# Reworking a nanobody against phosphoglycerate mutase

The starting design is a 123-residue nanobody (VHH) that the modelling cannot place reliably on its target, phosphoglycerate mutase from Schleiferilactobacillus. Every structure here, and every call on whether a change helps or hurts, is computed rather than measured.

Target: MDIYLMRHGETRANRDNIIQGDSNAPWAQLTAAGRAQAASARERLAALAPTQIFCSPLDRTQETLQLAVGNVPVTFDTRMREINYGCFQGRTQTWVKMLYPEWWHEAAGNVRAGYESFAGGESFTAVTQRAMAFLRSIPEQPGPVLVVTHGYVIRSAVAGILGVPETGTLREPPNVSLTKISRDCDNFAVWYYGR

Starting nanobody: QVQLQESGGGLVQAGGSLRLTCALSERTISLYSLGWFRQPPGKEREFVASLQPRGGITHYTDSVKGRFTISRDNAENTLYLQMNSLKTEDTAVYYCAALDEEPGEIGEDSAYWGQGTQVTVSS

In silico complex, binder last:
């Protein structure tokens, strides 16, 4: 069964390097460019012809889905929501780097594992666990699956499939990119990332 | 509004030293968290060092610990980066930054940036 993970369109937070997490605040909403990106994906997603569609319940993923595929049957699943970054949510990456550099991972372009002991929020392990539980829960049916979700969730899911202990080695996939995986029973394969 | 100007970059042999200077337009340097960032060729800007406004607490990225020293002179309104034992991987454009100690609105970048100074380390 083929599963396509799509990252939402650009938000102000993406443009301005704000840590948005699971927030629906005004700075976590789609930009005009993000809406255009989502709309431009219509032809590609129509050609994909997904038979099951799942979406994170956050505003930016819902708006991306509506622009990219229109009003279609969709299952919302909270396991596909972005990581909660605790008190770092709403702060710029520069703010974290200058005030709390011990919690910044330059090579990963993200906070370090264990940051939640300081900032609150979700551990990387917790996100991987709920992302993998979701992927295992998808009904096996004919035709491709589309999942509209977030940059860290996509990284976390791919790292989980590859068996990487930390998810900090993958960079964030582009907005409205597709990541293709397949599931056969309990076996997963990664075909491509952020295309 | 704070203006920052870096100087002291240039070409240096591996193992050599350089001292970067960042002049601030304001005489309130002690009110800012101060930092140095660098952008290596073809890479994103990365953190190098920071200096907190009070207490003088410093932080360094692992690759520069023991080789680089961040400091300030409040009377001269100046931030420094002393770079010793330079390596070719230290080649980058170096930027100074000042972050206002009063938090801005959530979702606002309150940091001020300089224009950058090129450091090139030859083997």
């Amino acid at each position: 069964m083929d599963i396509y993970l799509m990252r939402h369109g650009e938000t102000r937070a993406n443009r301005d390097n704000i840590i948005q997490g699971d927030s629906n605040a005004p700075w976590a909403q789609l930009t005009a460019a993000g809406r255009a990106q989502a709309a431009s994906a219509r032809e590609r997603l129509a050609a994909l012809a997904p038979t099951q569609i799942f979406c994170s319940p956050l505003d930016r993923t819902q708006e991306t889905l509506q622009l990219a595929v229109g009003n279609v049957p969709v299952t919302f699943d909270t396991r596909m929501r972005e990581i909660n970054y605790g008190c770092f949510q709403g702060r710029t990456q520069t703010w974290v780097k200058m005030l709390y550099p011990e919690w910044w991972h330059e090579a990963a372009g993200n906070v370090r594992a264990g940051y939640e002991s300081f900032a609150g929020g979700e551990s990387f392990t917790a996100v991987t666990q709920r992302a993998m539980a979701f992927l295992r829960s998808i009904p096996e049916q004919p035709g491709p699956v589309l999942v509209v979700t977030h940059g860290y969730v996509i990284r976390s899911a791919v790292a989980g499939i590859l068996g990487v202990p930390e998810t900090g080695t993958l960079r964030e996939p582009p907005n409205v990119s597709l990541t293709k995986i397949s599931r056969d029973c309990d076996n997963f394969a990664v075909w491509y990332y952020g295309r | 509004q704070v203006q920052l100007q870096e100087s002291g970059g240039g070409l240096v042999q591996a193992g050599g030293s350089l001292r970067l200077t960042c002049a601030l337009s304001e005489r309130t340097i002690s009110l800012y968290s101060l930092g140095w960032f660098r952008q290596p060729p073809g890479k994103e800007r990365e953190f190098v060092a920071s200096l907190q406004p009070r207490g003088g607490i410093t932080h360094y990225t692992d690759s520069v610990k023991g080789r680089f020293t961040i400091s300030r002179d409040n009377a001269e309104n100046t931030l420094y980066l002393q770079m010793n034992s330079l390596k070719t991987e230290d080649t980058a454009v170096y930027y100074c930054a000042a972050l206002d100690e009063e938090p801005g609105e959530i979702g606002e970048d309150s940091a001020y940036w300089g224009q950058g100074t090129q450091v090139t380390v030859s083997s």

Numbering is sequential along each chain, with no antibody scheme applied. Each variant is built on and compared with the parent, meaning the best design so far.

## 1. S50Q + D109N

The binder's Ser50 (CDR2) and Asp109 (CDR3), neither with assignable contacts, both become amides. With S50Q + D109N in place, predicted binding falls, so the parent stays. There is still no dependable pose to explain why.

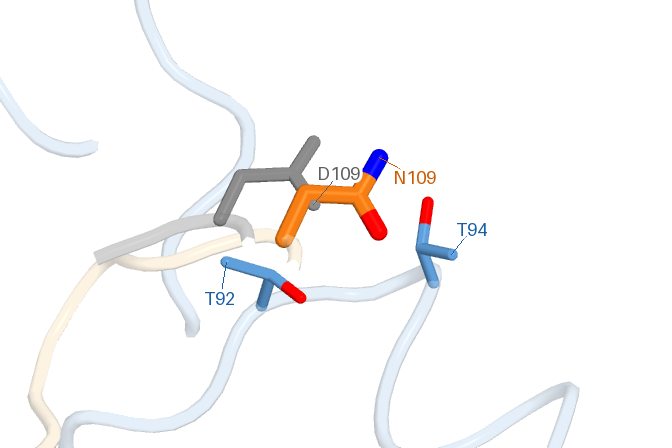
D109N near target Thr92 and Thr94, with the old side chain gray, the new one orange and target residues blue. Here and below, any dashes link polar atoms that lie close in one sampled model; the text counts only contacts that most of the models share.

## 2. G35P + G107H

This pair replaces binder glycines in CDR1 and CDR3, again without known partners. Basically, G35P + G107H pushes predicted binding downward, and is dropped. Placement remains uncertain, so lost backbone freedom is only a guess at the cause.

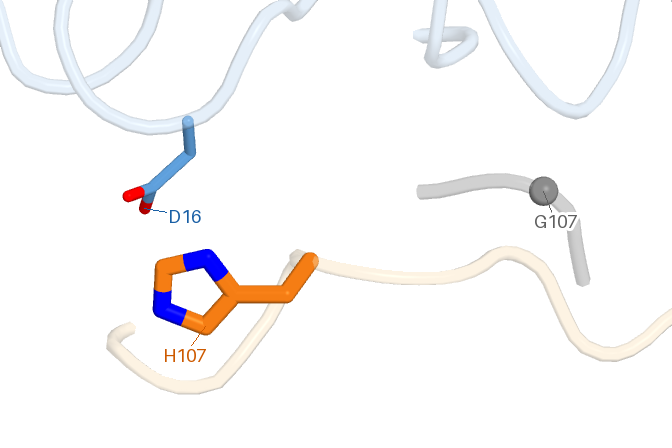
G107H near target Asp16, with the old binder laid onto the new pose.

## 3. S33A

The binder's Ser33 in CDR1, with no defined contacts, loses its hydroxyl. What happens to predicted binding with S33A is that it goes up sharply, making this the parent. A credible pose appears, with Ala33 against target Met98 and Leu99. A methyl group probably suits that greasy helical patch better than a hydroxyl needing a partner.

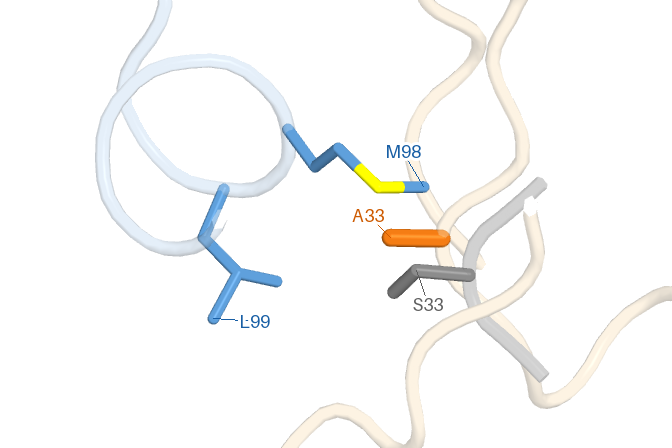
S33A beside target Met98 and Leu99.

## 4. I106P + A111E

In CDR3, Ile106 rests on target Gly90 and Arg91, while Ala111 grazes target Thr94. With I106P + A111E in place, the model suggests better binding, and both are carried forward.

Pro106 lies against target Trp27 and hydrogen-bonds to it through the backbone. Glu111 hydrogen-bonds to target Thr92 and contacts Thr94. Binder Phe37 also reaches that Thr94, and binder Ser50 engages target Met98 as Ala33 lets go of it. Proline may steady the loop while glutamate finds polar partners, but the credit cannot be divided.

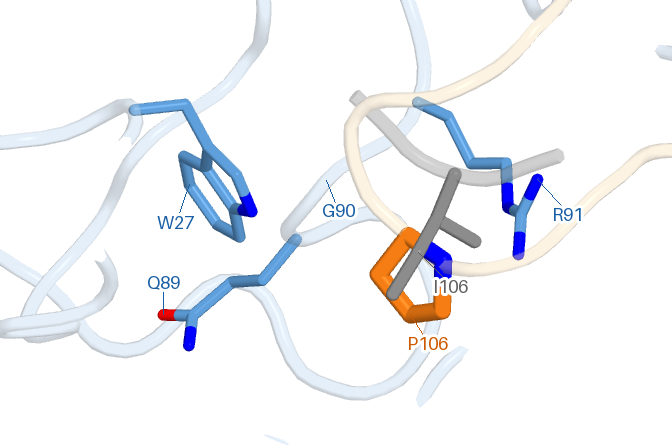
I106P with target Trp27, Gln89, Gly90 and Arg91.

## 5. G107T

The backbone of binder Gly107 hydrogen-bonds to target Arg12 and the backbone of target Gly90. The G107T variant shows poorer predicted binding and is set aside. Thr107 holds no lasting contact, neighbouring CDR3 contacts disappear, and binder Glu108 approaches the like-charged target Asp16. A branched side chain probably distorts this closely fitted stretch.

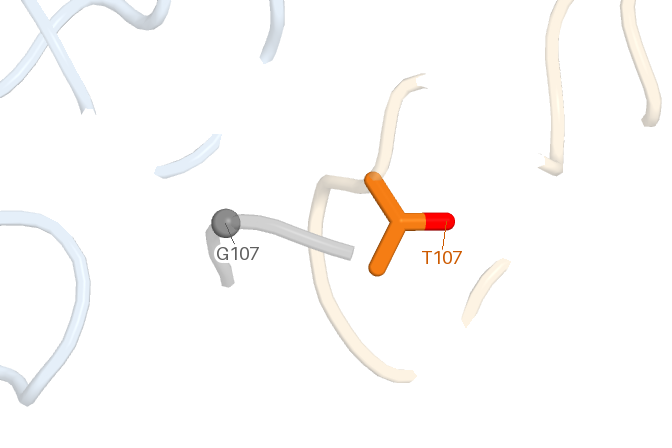
G107T, with the old binder laid onto the new pose.

## 6. G104S

Gly104 in CDR3 makes a backbone hydrogen bond to target Arg91. With G104S in place, predicted binding stays about level, and the parent stands. Ser104 has no stable partner, and binder Pro103 leaves target Trp95, suggesting these contacts are dispensable.

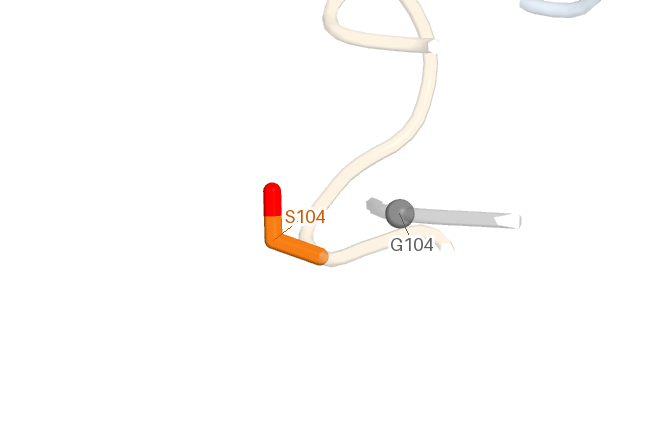
Close-up of G104S.

## 7. P103Y

Next door, binder Pro103 leans on target Arg91 and Trp95. Basically, P103Y moves predicted binding nowhere much, and is not kept. Tyr103 finds no steady contact and binder Ala33 loses target Leu99, while binder Pro106 picks up target Gly90. This part of the loop seems forgiving.

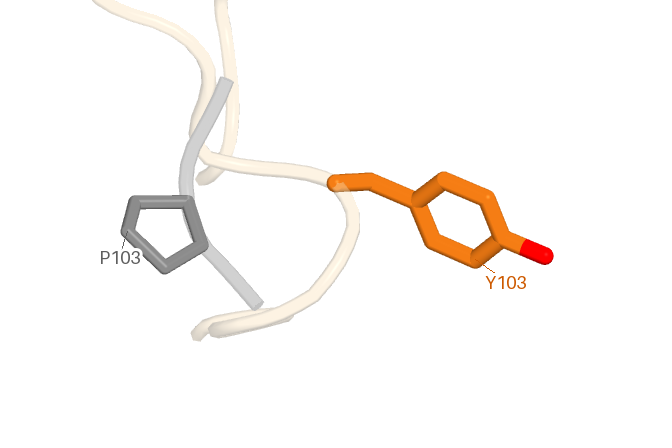
P103Y, with the old binder laid onto the new pose.

## 8. S50Y + L99F

Binder Ser50 touches target Met98 and hydrogen-bonds to its backbone. The binder's own Leu99, in CDR3, nestles against target Thr94, Trp95 and Met98. What happens with S50Y + L99F is that predicted binding drops steeply, so the parent stays. No reliable pose survives. Either ring could crowd the target helix.

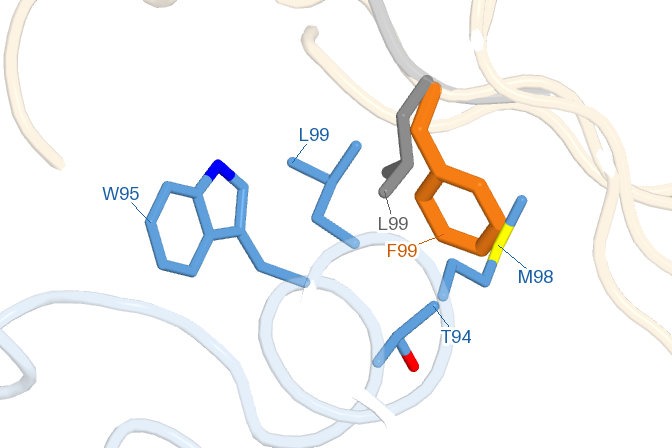
L99F laid onto the earlier pose, with target Thr94, Trp95, Met98 and Leu99.

## 9. H59E + G107A

His59 in CDR2 sits against target Pro101, and binder Gly107 bonds to target Arg12 and Gly90. A note on this one: with H59E + G107A, the binder is expected to bind far worse, and neither is kept. The pose becomes uncertain. Together with G107T, this suggests position 107 has little room for a side chain, though the new charge at 59 may also hurt.

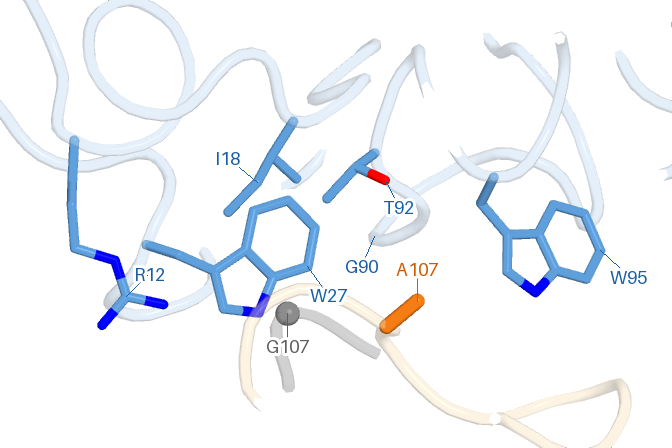
G107A laid onto the earlier pose, with target residues including Arg12, Trp27 and Gly90.

## 10. E111R

Binder Glu111 lies across target Thr92 and Thr94, hydrogen-bonding to the former. The E111R variant shows much poorer predicted binding, so glutamate stays. The nanobody can no longer be placed with confidence. Probably the threonine site favors a hydrogen-bond acceptor over a long, positive donor.

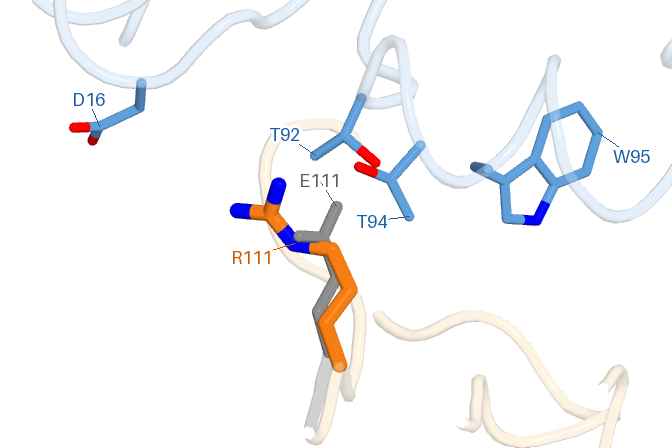
E111R with target Asp16, Thr92, Thr94 and Trp95.

## 11. L99Q + D109V

Binder Leu99 sits on the target helix. Binder Asp109 forms a salt bridge with target Arg91, touches target Trp95 and hydrogen-bonds to the backbone of target Thr92. With L99Q + D109V in place, predicted binding falls, and the parent remains.

Gln99 still reaches the helix, but Val109 only brushes target Asp16 and Thr92, and binder Ser50 loses target Met98. Removing aspartate's polar network is a likely cost, although glutamine may contribute.

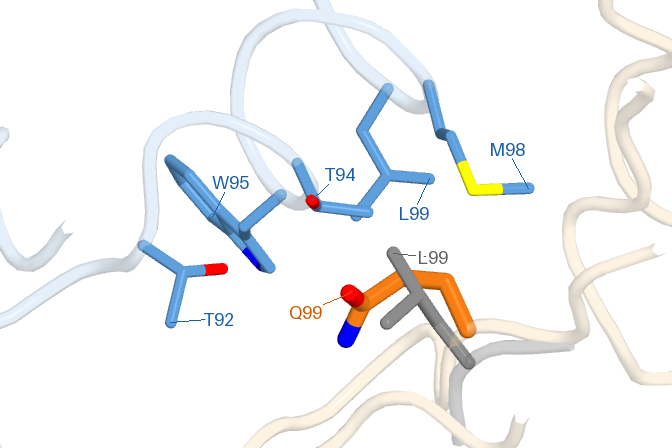
L99Q with target Thr92, Thr94, Trp95, Met98 and Leu99.

## 12. L99W + D109R

The same binder residues change, Leu99 on the helix and Asp109 opposite target Arg91. Basically, L99W + D109R pushes predicted binding far downward, and is discarded. With no trustworthy pose, the reasons are inferred: arginine would face another positive charge, and tryptophan may be too bulky.

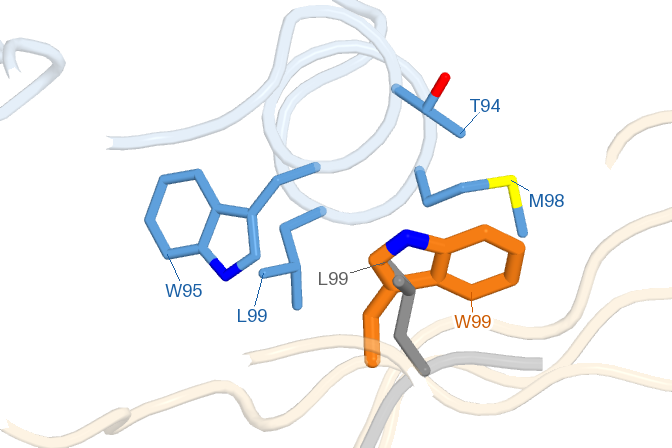
L99W with target Thr94, Trp95, Met98 and Leu99.

## 13. L34H + E111D

Leu34 in CDR1 skims target Met98, while binder Glu111 spans target Thr92 and Thr94. What happens to predicted binding with L34H + E111D is that it goes down, leaving the parent in place.

Asp111 hydrogen-bonds to both threonines, and His34 stays marginal. However, binder Ala33 loses target Leu99 and binder Phe37 loses target Thr94. Lost packing may outweigh the added hydrogen bonding, and either change could be responsible.

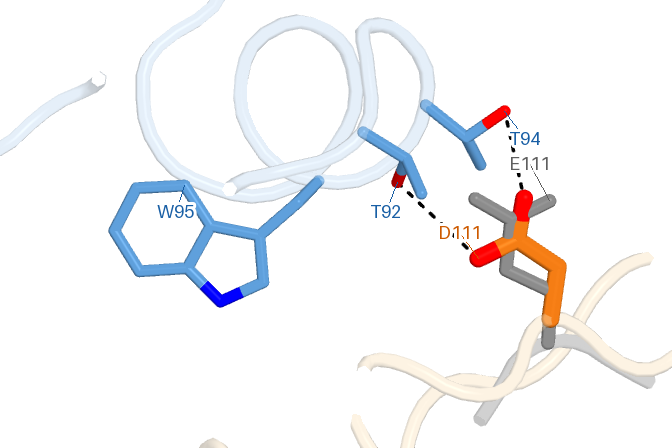
E111D with target Thr92, Thr94 and Trp95.

## 14. Q52V + L99F

Gln52 in CDR2 bonds to the backbone of target Met98 and touches target Leu99, while binder Leu99 meets the same helix. Going by the model, Q52V + L99F binds far worse, and is dropped.

Val52 hardly reaches the target. Phe99 packs broadly and new contacts form elsewhere, but binder Gly104, Pro106 and Gly107 lose their backbone bonds to target Arg91, Trp27 and Gly90, respectively. The larger ring may displace CDR3, though valine's share is unknown.

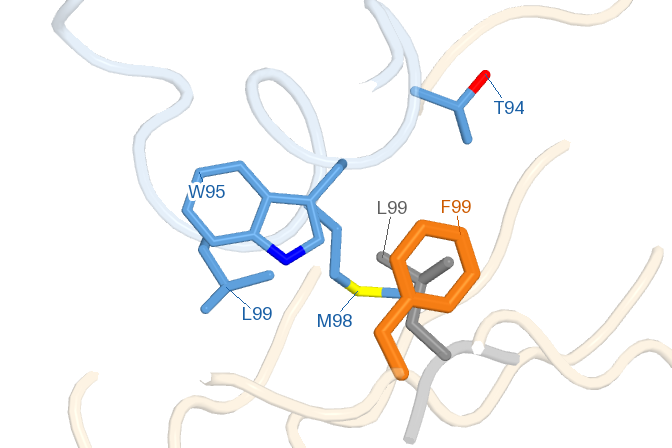
L99F beside target Thr94, Trp95, Met98 and Leu99.

## 15. L34F + G104E

Binder Leu34 just reaches target Met98, and binder Gly104 bonds to target Arg91. The L34F + G104E variant shows essentially unchanged predicted binding and is not adopted.

Phe34 remains peripheral and Glu104 has no lasting partner. Binder Glu102 gains a salt bridge to target Arg91, and binder Glu101 engages target Trp95 and Leu99. These gains may offset contacts lost by binder Ala33, Gln52 and Pro103.

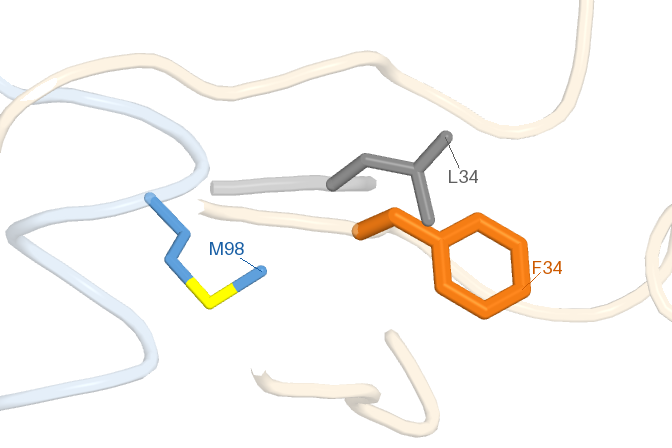
L34F beside target Met98.

## 16. G35S + S50R

Binder Gly35 lightly touches target Met98, whose backbone bonds to binder Ser50. With G35S + S50R in place, predicted binding falls sharply, and the parent is retained. No convincing pose remains. Both changes add bulk near that methionine, so crowding is plausible.

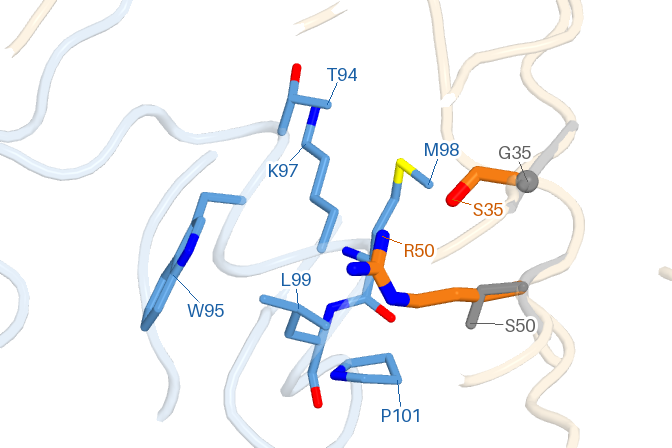
S50R and G35S laid onto the earlier pose, with target residues including Lys97, Met98 and Pro101.

## 17. P106E + D109L

Binder Pro106 rests on target Trp27, and binder Asp109 ties into target Arg91, Thr92 and Trp95. Basically, P106E + D109L sends predicted binding far downward, and neither is kept. The placement is again unreliable, perhaps because the loop gives up both proline's rigidity and aspartate's charge pairing.

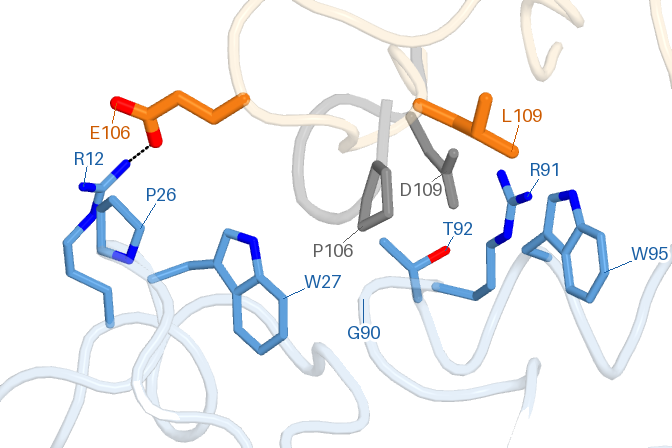
D109L and P106E with target residues including Trp27, Arg91, Thr92 and Trp95.

## 18. Q52R + S110K

Binder Gln52 contacts target Met98 and Leu99, while Ser110 in CDR3 has no regular partner. What happens to predicted binding with Q52R + S110K is that it goes up, and both are kept.

Arg52 still lies against target Leu99 and now hydrogen-bonds to that residue's backbone instead of Met98's. Arginine may suit the exposed carbonyls at the helix end. Lys110 makes no steady contact, but an indirect contribution cannot be excluded.

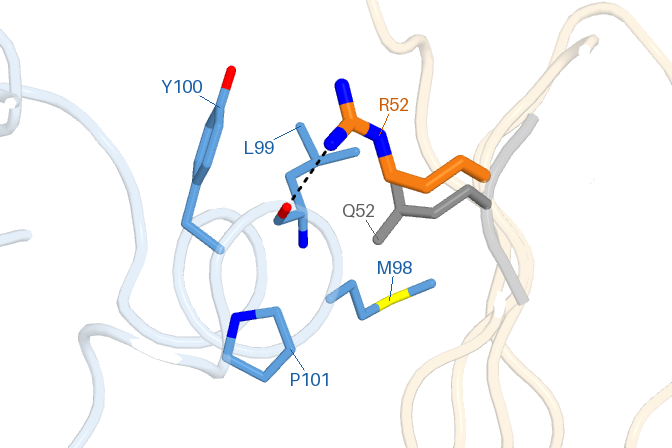
Q52R with target Met98, Leu99, Tyr100 and Pro101.

## What this target wants

The best design overall is S33A + Q52R + I106P + S110K + A111E. It is predicted to bind far better than the start, with moderate confidence in the modelled interface.

Final nanobody: QVQLQESGGGLVQAGGSLRLTCALSERTISLYALGWFRQPPGKEREFVASLRPRGGITHYTDSVKGRFTISRDNAENTLYLQMNSLKTEDTAVYYCAALDEEPGEPGEDKEYWGQGTQVTVSS

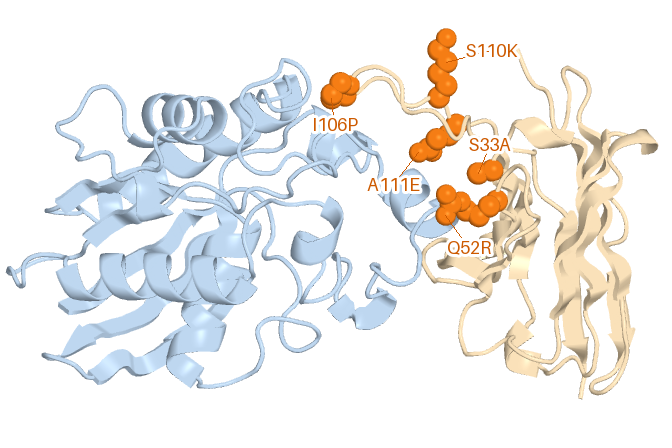
The final complex, with the target pale blue, the binder pale orange and side chains that differ from the start as orange spheres.

Against the target helix from Thr94 to Leu99, the predictions favor compact binder residues: alanine at 33, serine at 50 and leucine at 99. Binder Arg52 meets the helix end, and framework Phe37, Phe47 and Trp113 add aromatic packing. Of the retained changes, only S33A is tested alone.

Against target Arg12, Trp27 and Gly90 through Thr94, they favor a CDR3 that offers backbone hydrogen bonds from Pro106 and Gly107, with acidic side chains at 109 and 111. Binder positions 103 and 104 appear tolerant.

The predictions argue against a side chain at binder position 107, arginine at 111, losing the acid at 109, and extra bulk at 50 or 99, although much of that evidence comes from paired changes.